The target here was RsmD from an Acidobacteriota bacterium, the enzyme that methylates the N2 position of guanine 966 in 16S ribosomal RNA. The sequence used may be only one domain of it. The binder was a 93-residue minibinder, numbered like the target from the start of its own chain.

Target sequence: MQVTDGKHKGKYLKTTSSPKARQTARRIREVMFKILFRRIRAKRFLDLCAGCGTVGIEAISRGAIISTFVERSSKMCSFIRQNLKTCGIKEGHGEVVEMEVAPFLKKMAKRRRFWDVVYFDPPVNTNYDDILKYLSRGVTVNPGGVLVIEHHSDTFFPEKIGILKRFRVVVQGETTISFYERK

Starting binder sequence: NRRRRRRRRGVARIERKLQRLQKLVRRFKRITKDKKKVKKVMKVLRKLIKLYFAIMNNDKDGGDSDDDDKRLKILIKLIRILMKFLRKLLKRQ

Backbone model:
């Protein structure tokens, strides 16, 4: 999987995705970062279900000062670290957190730590209510920040999720990207 | 301004119905053994959500607001039909 734009453009990232899944994911990343263009430069990015870290690394390549990668699998965390090394991204700019999303959000609610763009690709069996109870209060999302949810098109999220308001929706076949802003 | 407020109330109503429908579909998915029927229902839900966003993503303000109102009415009817269908199936469980 190649980084598509920015200072790491053309770097090959290790991934477990199929060729078809990679092609779809690439298209979605390009649409998402086109929409986020003015919101990513010199900003903090949170990749809540990071997988191999391709989205968070793309954010760094496109100008994010730091990406934080939350991933529960130690194997996938190893891939994230390998991909960061391939790009020459130092620890101060690529933080890997081996943790499940709900416990992570609970911890961040106590620590009051915030990011400017939060990306969330929920796993199939995720209880959305357990996650949204934190995000709806602005946990991890700075005022003026953006929450991006990538989800299956058969899942519906309302215009308002607590203090977050949807300002953009992109439907790409069976995948939908929902964009929310914290006032 | 009156028309825009009425549309906003209608949109909020549809979003609540979509949330209720989604919950009903997820319950159906959890307890129903017929995976082909689940797949069919999930596909219909997806199409209804896509129709909703097609209507709402019209930054083409001014264009066909009357057409959008008709499409919203059709959408509400389709949501109700699917909810009624699912409630029937869930009672048989």
């Amino acid at each position: 999987m190649q980084v598509t734009d920015g200072k790491h453009k053309g770097k090959y990232l290790k991934t477990t995705s199929s060729p078809k899944a990679r092609q779809t994911a690439r298209r979605i990343r390009e649409v998402m970062f086109k929409i986020l263009f003015r919101r990513i430069r010199a900003k903090r990015f949170l990749d809540l279900c990071a997988g191999c870290g391709t989205v968070g690394i793309e954010a760094i390549s496109r100008g994010a000062i730091i990406s934080t990668f939350v991933e529960r699998s130690s194997k996938m965390c190893s891939f994230i670290r390998q991909n960061l090394k391939t790009c020459g991204i130092k620890e101060g700019h690529g933080e890997v957190v081996e943790m499940e999303v709900a416990p992570f959000l609970k911890k961040m609610a106590k620590r009051r730590r915030f990011w400017d763009v939060v990306y969330f690709d929920p796993p199939v069996n995720t209880n959305y209510d357990d996650i949204l109870k934190y995000l709806s209060r602005g946990v991890t999302v700075n005022p003026g920040g953006v929450l991006v949810i990538e989800h299956h098109s058969d899942t519906f999220f309302p215009e308002k999720i607590g203090i977050l308001k949807r300002f953009r929706v992109v439907v790409q076949g069976e995948t939908t990207i929902s964009f929310y802003e914290r006032k | 301004n009156r028309r825009r407020r009425r549309r906003r109330r209608g949109v909020a109503r549809i979003e609540r119905k979509l949330q209720r429908l989604q919950k009903l579909v997820r319950r159906f998915k959890r307890i129903t053994k017929d995976k082909k029927k689940v797949k069919k229902v999930m596909k219909v839900l997806r199409k209804l959500i896509k129709l909703y966003f097609a209507i709402m993503n019209n930054d083409k303000d001014g264009g066909d607001s009357d057409d959008d109102d008709k499409r919203l009415k059709i959408l509400i009817k389709l949501i109700r039909i699917l909810m009624k269908f699912l409630r029937k199936l869930l009672k048989r469980q």

The site combined a loop, Ser153 to Glu159, with neighbouring strands that contributed His151, Arg166, Phe167, Arg168, Val169, Val171, Thr176 and Ser178. It was therefore mixed ground: an exposed aromatic ring at Phe156, a patch of valines, acidic residues at Asp154 and Glu159, and a base at Arg166. Everything below, structures and outcomes alike, was computed; nobody measured any binding.

The starting binder laid two helices on this surface. From helix 1, Glu15, Leu18, Gln19 and Gln22 gathered around Phe156, and Arg26 hydrogen-bonded to Thr155. From helix 2, Met42, Arg46 and Ile49 covered the Asp154 side, while Lys50, Tyr52 and Phe53 faced Val171, Phe156, Arg166 and Val169. Each candidate below was built on the template, meaning the best design up to that point.

### Candidate 1: p.Lys50Met

Lys50 sat on helix 2 of the binder, with its side chain lying against the target's Val171. This single substitution removed its positive charge but kept a long, flexible side chain.

The predicted effect was positive, and Met50 was carried into the template. Met50 still lay against Val171, while the binder's Arg46 lost its salt bridge with the target's Glu174. A likely reason for the gain is that an uncharged, apolar side chain suits a valine better than a lysine does.

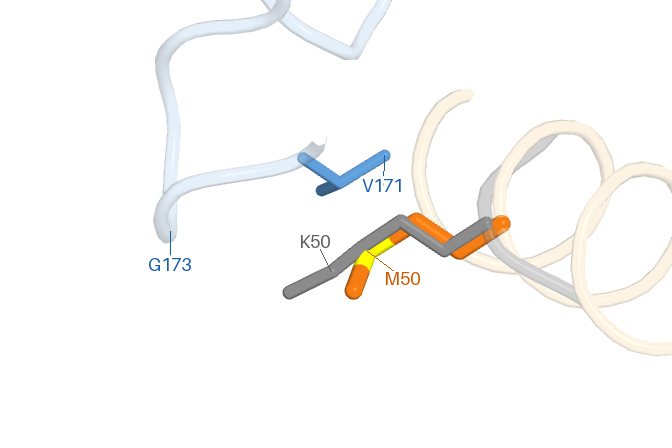
Close-up of p.Lys50Met with target residues Val171 and Gly173; the old side chain is gray, the new one orange and the target's residues blue. Only one of the repeated predictions is pictured each time, with dashes for its possible hydrogen bonds; the text counts only contacts that most of the models share.

### Candidate 2: p.Gln19Ala/p.Met50Arg

Gln19, on helix 1, rested on the target's Phe156 and Pro158. Met50 covered Val171. One substitution trimmed a polar side chain to a methyl group, and the other put a positive charge back at position 50.

Predicted affinity fell, so the template kept Gln19 and Met50. Ala19 had only slight contact with Phe156, and Arg50 left Val171 for a marginal position near Ser153 and Glu174. Losing the apolar contact with Val171 may have contributed, but the pair can't be separated here.

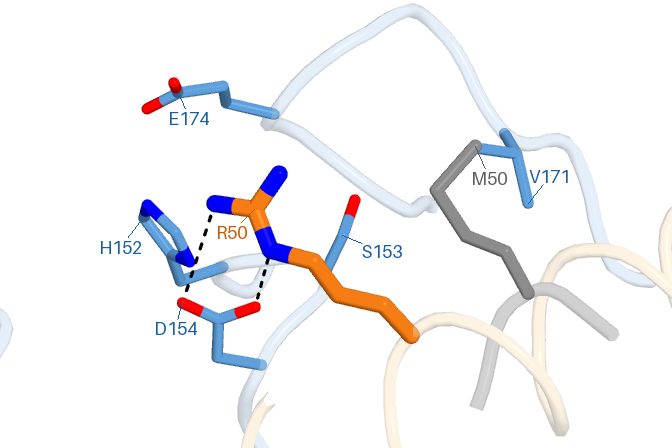
Close-up of p.Met50Arg with target residues His152, Ser153, Asp154, Val171 and Glu174.

### Candidate 3: p.Gln22Met

Gln22, on helix 1, packed against the target's Thr155 and Phe156, and its side chain hydrogen-bonded to the backbone of Phe156. Methionine is of similar length but can't replace that hydrogen bond.

The predicted effect was strongly negative, and the template stayed unchanged. The model no longer placed the binder reliably, so there were no new contacts to interpret. Since this was a lone substitution, the loss does belong to position 22; the missing hydrogen bond is the probable cause.

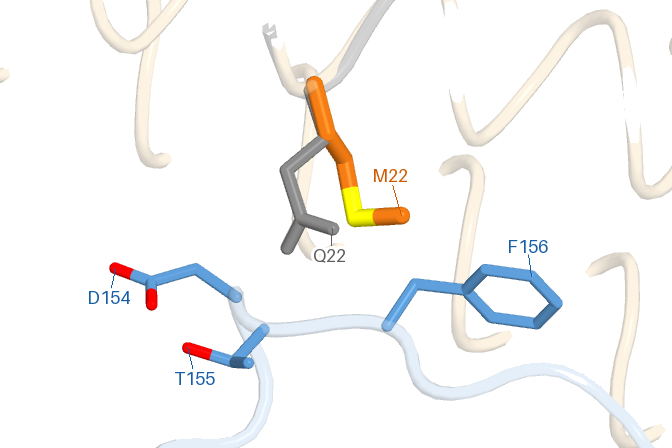
Close-up of p.Gln22Met, with the variant laid onto the earlier design's pose, and target residues Asp154, Thr155 and Phe156.

### Candidate 4: p.Met42Ile/p.Ile49Val

Both positions were on helix 2. Met42 packed on the target's Asp154, and Ile49 reached Asp154, Thr155 and Phe156. Both substitutions exchanged one apolar side chain for another.

Predicted affinity fell sharply, and neither change was kept. Ile42 hardly reached Asp154, and Val49 held on to Phe156 alone. Tyr52 picked up a hydrogen bond to Arg166 and Arg46 a salt bridge with Glu174, yet Phe53 came away from Phe156. Thinner cover over the loop may explain the drop, though the data don't say which substitution mattered more.

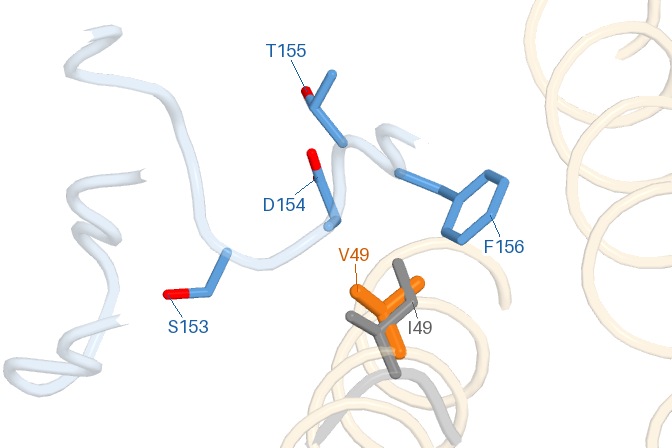
Close-up of p.Ile49Val with target residues Ser153, Asp154, Thr155 and Phe156.

### Candidate 5: p.Ile49Val/p.Phe53Tyr

Ile49 again started from its contacts with Asp154, Thr155 and Phe156. Phe53, one turn further along helix 2, packed on the target's Phe156, Arg166 and Val169. Tyrosine keeps the aromatic ring and adds a hydroxyl.

This time the predicted effect was positive, and both substitutions entered the template. Tyr53 lay against His151, Arg166, Val169, Val171 and Thr176, and hydrogen-bonded to the backbone of Thr155 and Phe157. Val49 kept Asp154 and Phe156. On the other side of the ledger, Glu15 lost its salt bridge with Arg166, and Gln19 lost most of its contact. The new hydroxyl, which phenylalanine lacks, plausibly drove the gain, but Val49 came along with it.

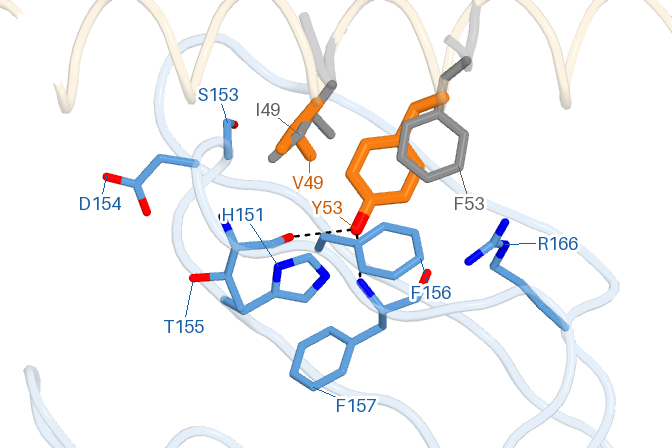
Close-up of p.Ile49Val/p.Phe53Tyr with target residues His151, Ser153, Asp154, Thr155, Phe156, Phe157 and Arg166.

### Candidate 6: p.Met50Arg/p.Lys60Gln

Met50 now touched the target's Ser153 as well as Val171. Lys60, near the far end of the helix 2 contacts, had no steady partner on the target.

Predicted affinity dropped by a large margin, and the template was left alone. That happened despite some attractive new contacts: Arg50 formed a salt bridge with Glu174, and Gln60 packed on Arg168 and Val169 and hydrogen-bonded to the backbone of Val169. Meanwhile, Gln22 lost its hydrogen bond to Phe156, and Met42 and Leu45 came off Asp154. The new polar contacts perhaps didn't make up for those losses.

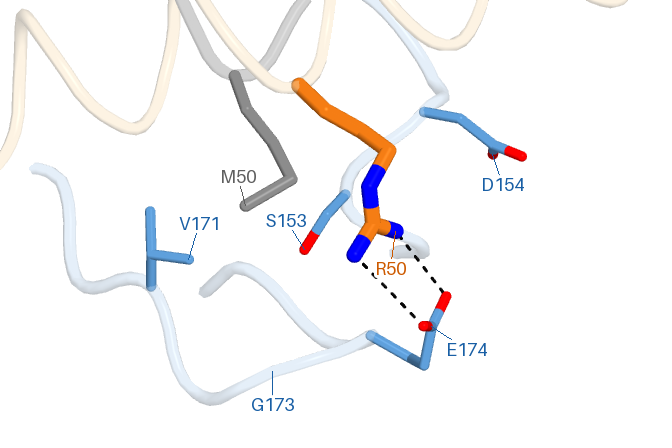
Close-up of p.Met50Arg with target residues Ser153, Asp154, Val171, Gly173 and Glu174.

### Candidate 7: p.Met50Arg

This was the same arginine without the change at Lys60. Met50 started from the same contacts with Ser153 and Val171.

The predicted effect was negative, though less severe than for the previous pair, and Met50 stayed. Arg50 hydrogen-bonded to the backbone of Gly173 but gave up its packing on Ser153 and Val171. Tested by itself, then, arginine was unfavourable here, probably because a charged group replaced an apolar one beside a valine. The gap between this candidate and the last suggests that Gln60 added to the harm there.

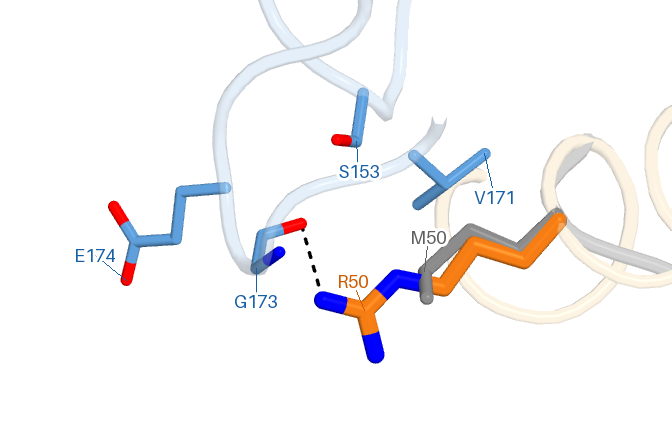
Close-up of p.Met50Arg with target residues Ser153, Val171, Gly173 and Glu174.

### Candidate 8: p.Leu45Glu/p.Asn57Ser

Leu45 packed on the target's Asp154. Asn57, further along helix 2, hydrogen-bonded through its side chain to the backbone of Val169.

Predicted affinity fell a long way, and the template did not change. Glu45 had no steady contact, whereas Ser57 shifted to Val171, packing there and hydrogen-bonding to its backbone. Met42 also left Asp154, and Gln22 lost its hydrogen bond to Phe156. Placing a negative charge near Asp154 was probably unhelpful, but the share due to Ser57 is unknown.

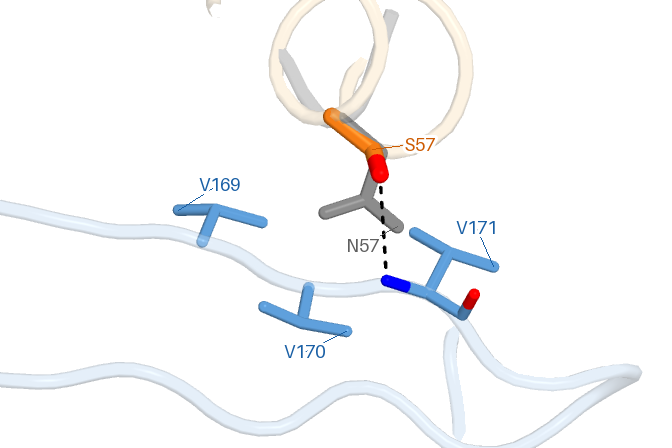
Close-up of p.Asn57Ser, with the old binder laid onto the new pose, and target residues Val169, Val170 and Val171.

### Candidate 9: p.Gln19Tyr/p.Tyr53Ser

Gln19 had only light contact with Phe156 in this template. Tyr53 was among the busiest residues, packed across His151, Arg166, Val169, Val171 and Thr176 and hydrogen-bonded to the backbone of Thr155 and Phe157.

The predicted effect was heavily negative, so both original residues remained. No dependable placement came out of the model, which leaves no contacts to compare. Serine lacks the aromatic ring that covered so much of the strand surface, and that is a reasonable suspect, with Tyr19 as an unresolved second one.

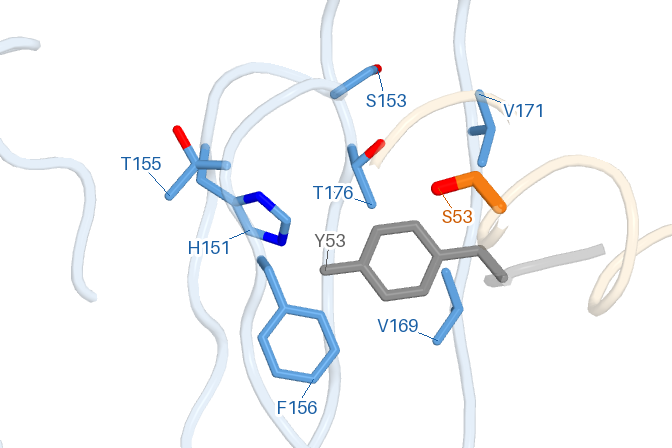
Close-up of p.Tyr53Ser with target residues His151, Ser153, Thr155, Phe156, Val169, Val171 and Thr176.

### Candidate 10: p.Val49Asn/p.Met56Ile

Val49 packed on the target's Asp154 and Phe156, and Met56 just grazed Arg166. One substitution introduced a polar side chain; the other kept an apolar one but changed its shape.

Predicted affinity went down steeply, and the template stood. Asn49 kept Phe156 and hydrogen-bonded to the backbone of Ser153 and Asp154, while Ile56 packed on Val169. Both Tyr52 and Tyr53 lost their packing on Arg166. The local contacts look respectable, so they don't account for the size of the fall; a polar group in an apolar spot is one possibility.

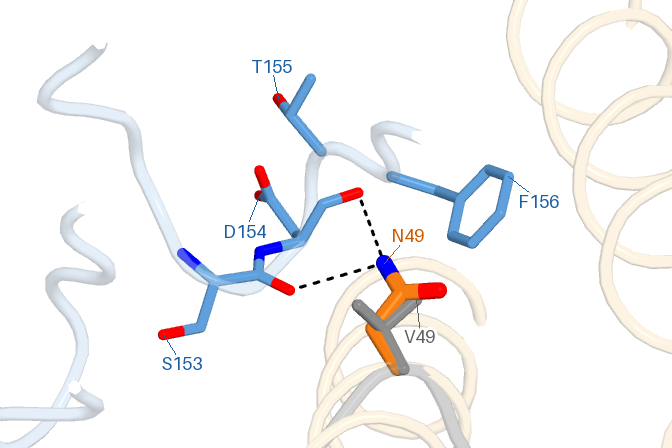
Close-up of p.Val49Asn with target residues Ser153, Asp154, Thr155 and Phe156.

### Candidate 11: p.Val49Trp/p.Tyr53Phe

Val49 held its place over Asp154 and Phe156, and Tyr53 its broad contacts plus the two backbone hydrogen bonds. The pair made position 49 much larger and took the hydroxyl off position 53.

The predicted effect was negative, and large. Val49 and Tyr53 were retained. Again the binder could not be placed with confidence. Tryptophan's bulk and the missing hydroxyl are both credible causes, and this candidate can't rank them.

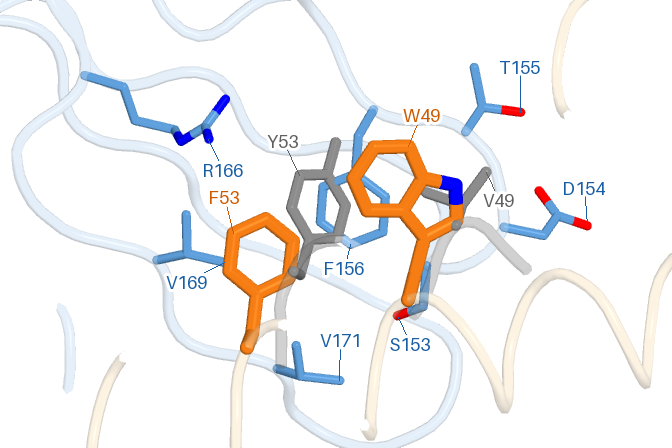
Close-up of p.Val49Trp/p.Tyr53Phe with target residues Ser153, Asp154, Thr155, Phe156, Arg166, Val169 and Val171.

### Candidate 12: p.Leu18Phe/p.Leu45Met

Leu18, on helix 1, packed on the target's Phe156, and Leu45 on Asp154. Both substitutions stayed apolar.

Predicted affinity was essentially unchanged, and the template kept its leucines. Phe18 still packed on Phe156 and Met45 on Asp154, while Gln19 and Val49 gained small contacts with the loop. Preserved apolar character at both positions fits the flat result.

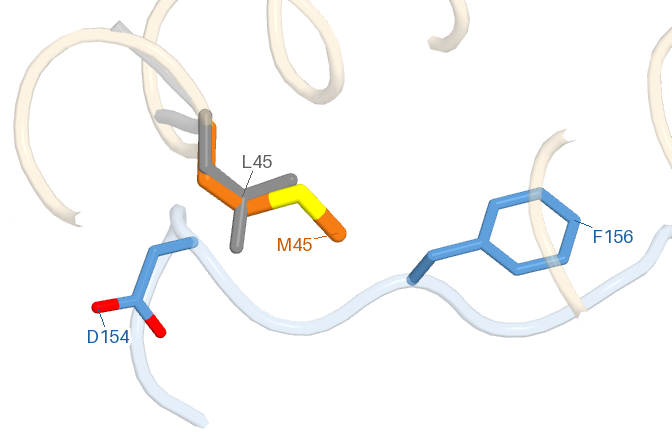
Close-up of p.Leu45Met with target residues Asp154 and Phe156.

### Candidate 13: p.Asn57Ala/p.Gln93Ala

Asn57 made its side-chain hydrogen bond to the backbone of Val169. Gln93, the last residue of the binder, had no steady contact with the target.

A large predicted loss followed, and neither alanine was adopted. Ala57 only brushed Val169, Ala93 remained without contact, and Tyr53 came off Val171. The lost hydrogen bond at position 57 is the likelier explanation, given that position 93 touched nothing before or after.

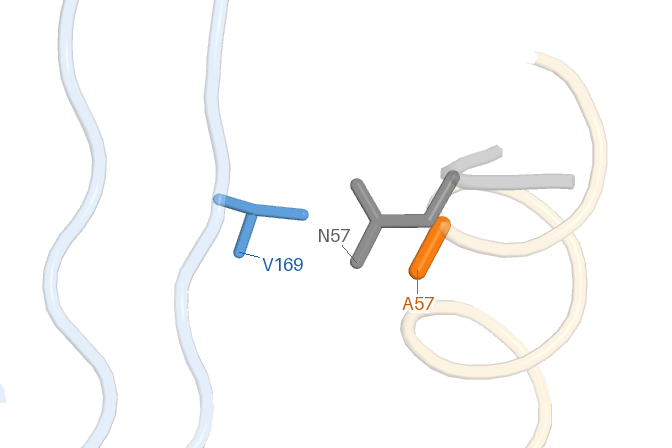
Close-up of p.Asn57Ala with target residue Val169.

### Candidate 14: p.Glu15Asn/p.Leu18Ile

Glu15, on helix 1, packed on the target's Phe156 and Pro158 and hydrogen-bonded to the backbone of Glu159. Leu18 packed on Phe156 beside it.

The predicted effect was negative by a wide margin, leaving the template as it was. The model gave no trustworthy placement, so the contacts can't show which substitution did the damage. Asparagine's shorter side chain may not have reached as far as glutamate's.

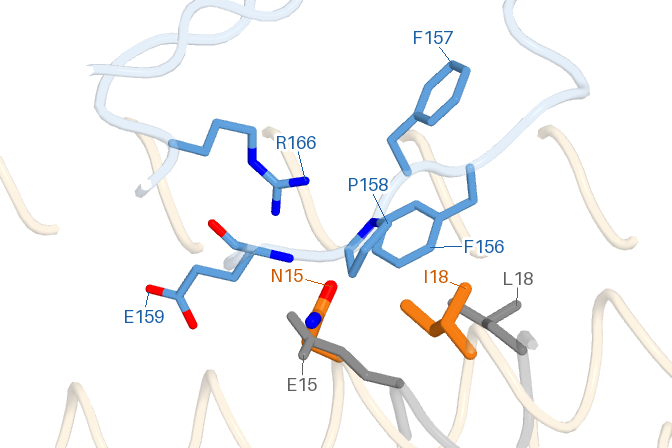
Close-up of p.Glu15Asn/p.Leu18Ile with target residues Phe156, Phe157, Pro158, Glu159 and Arg166.

### Candidate 15: p.Gln19Ala/p.Met50Val

Gln19 still had only light contact with Phe156, and Met50 packed on Ser153 and Val171. Both substitutions shortened the side chain, and position 50 remained apolar.

Predicted affinity rose, and both changes joined the template. Ala19 kept the same light touch on Phe156, and Val50 kept Val171 while releasing Ser153. A compact apolar side chain against Val171 seems to have been enough, though the contribution of Ala19 was not isolated.

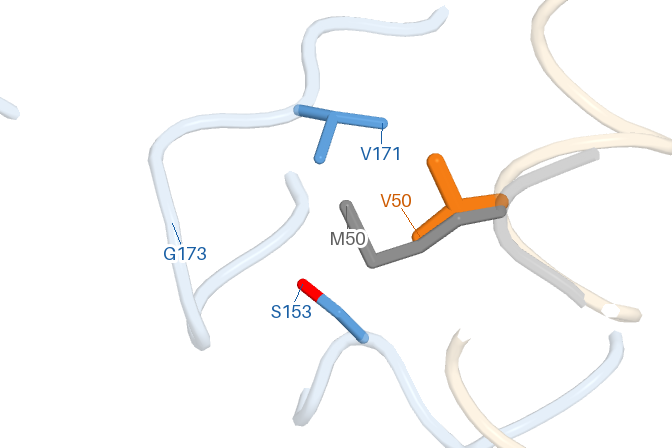
Close-up of p.Met50Val with target residues Ser153, Val171 and Gly173.

### The best design and what this target favoured

The last candidate was the overall best, with a large predicted improvement over the starting binder. It carried p.Gln19Ala, p.Ile49Val, p.Lys50Val and p.Phe53Tyr.

Final binder sequence: NRRRRRRRRGVARIERKLARLQKLVRRFKRITKDKKKVKKVMKVLRKLVVLYYAIMNNDKDGGDSDDDDKRLKILIKLIRILMKFLRKLLKRQ

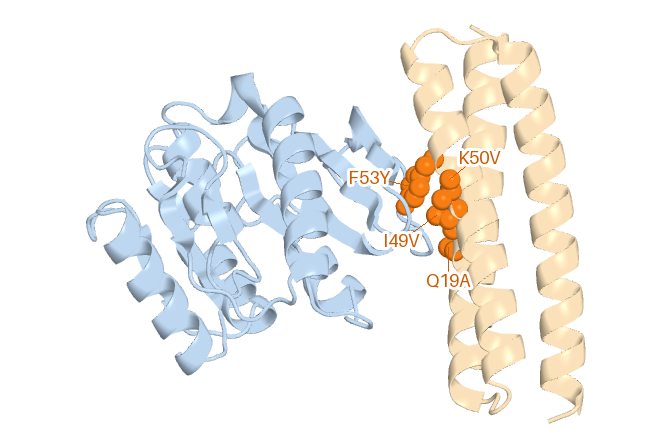
The whole final complex, with the target in pale blue, the binder in pale orange and the side chains that differ from the start as orange spheres.

The predictions favoured a binder that wraps the loop around Phe156 and lays helix 2 along the valine strand. The firmest lessons come from lone substitutions. Position 22 needed glutamine, whose side chain hydrogen-bonds to the backbone of Phe156. Position 50, facing Val171, wanted an apolar side chain: methionine improved on lysine, arginine was worse each time it appeared, and valine did well alongside Ala19.

Other lessons rest on paired changes. Position 53 favoured tyrosine, which offers both a ring and a hydroxyl; the pairs carrying serine or phenylalanine there fell badly. Position 57 favoured asparagine, for its hydrogen bond to the backbone of Val169. Position 49 appeared to suit a small apolar residue, as valine featured in one gain and one loss, while the pairs with asparagine or tryptophan both lost heavily. Leucine or a similar apolar residue served at 18 and 45, although Ile18 appeared in a failed pair. Glu15 was best left alone, and so was Lys60, which in the final model hydrogen-bonded to the backbone of Arg166.

What to avoid, on these predictions, is charge against Val171, negative charge beside Asp154, and trading a hydrogen bond to the target's backbone for a side chain that can't make one. A new salt bridge or hydrogen bond was no guarantee of a gain either: Arg50 made such contacts and still lost.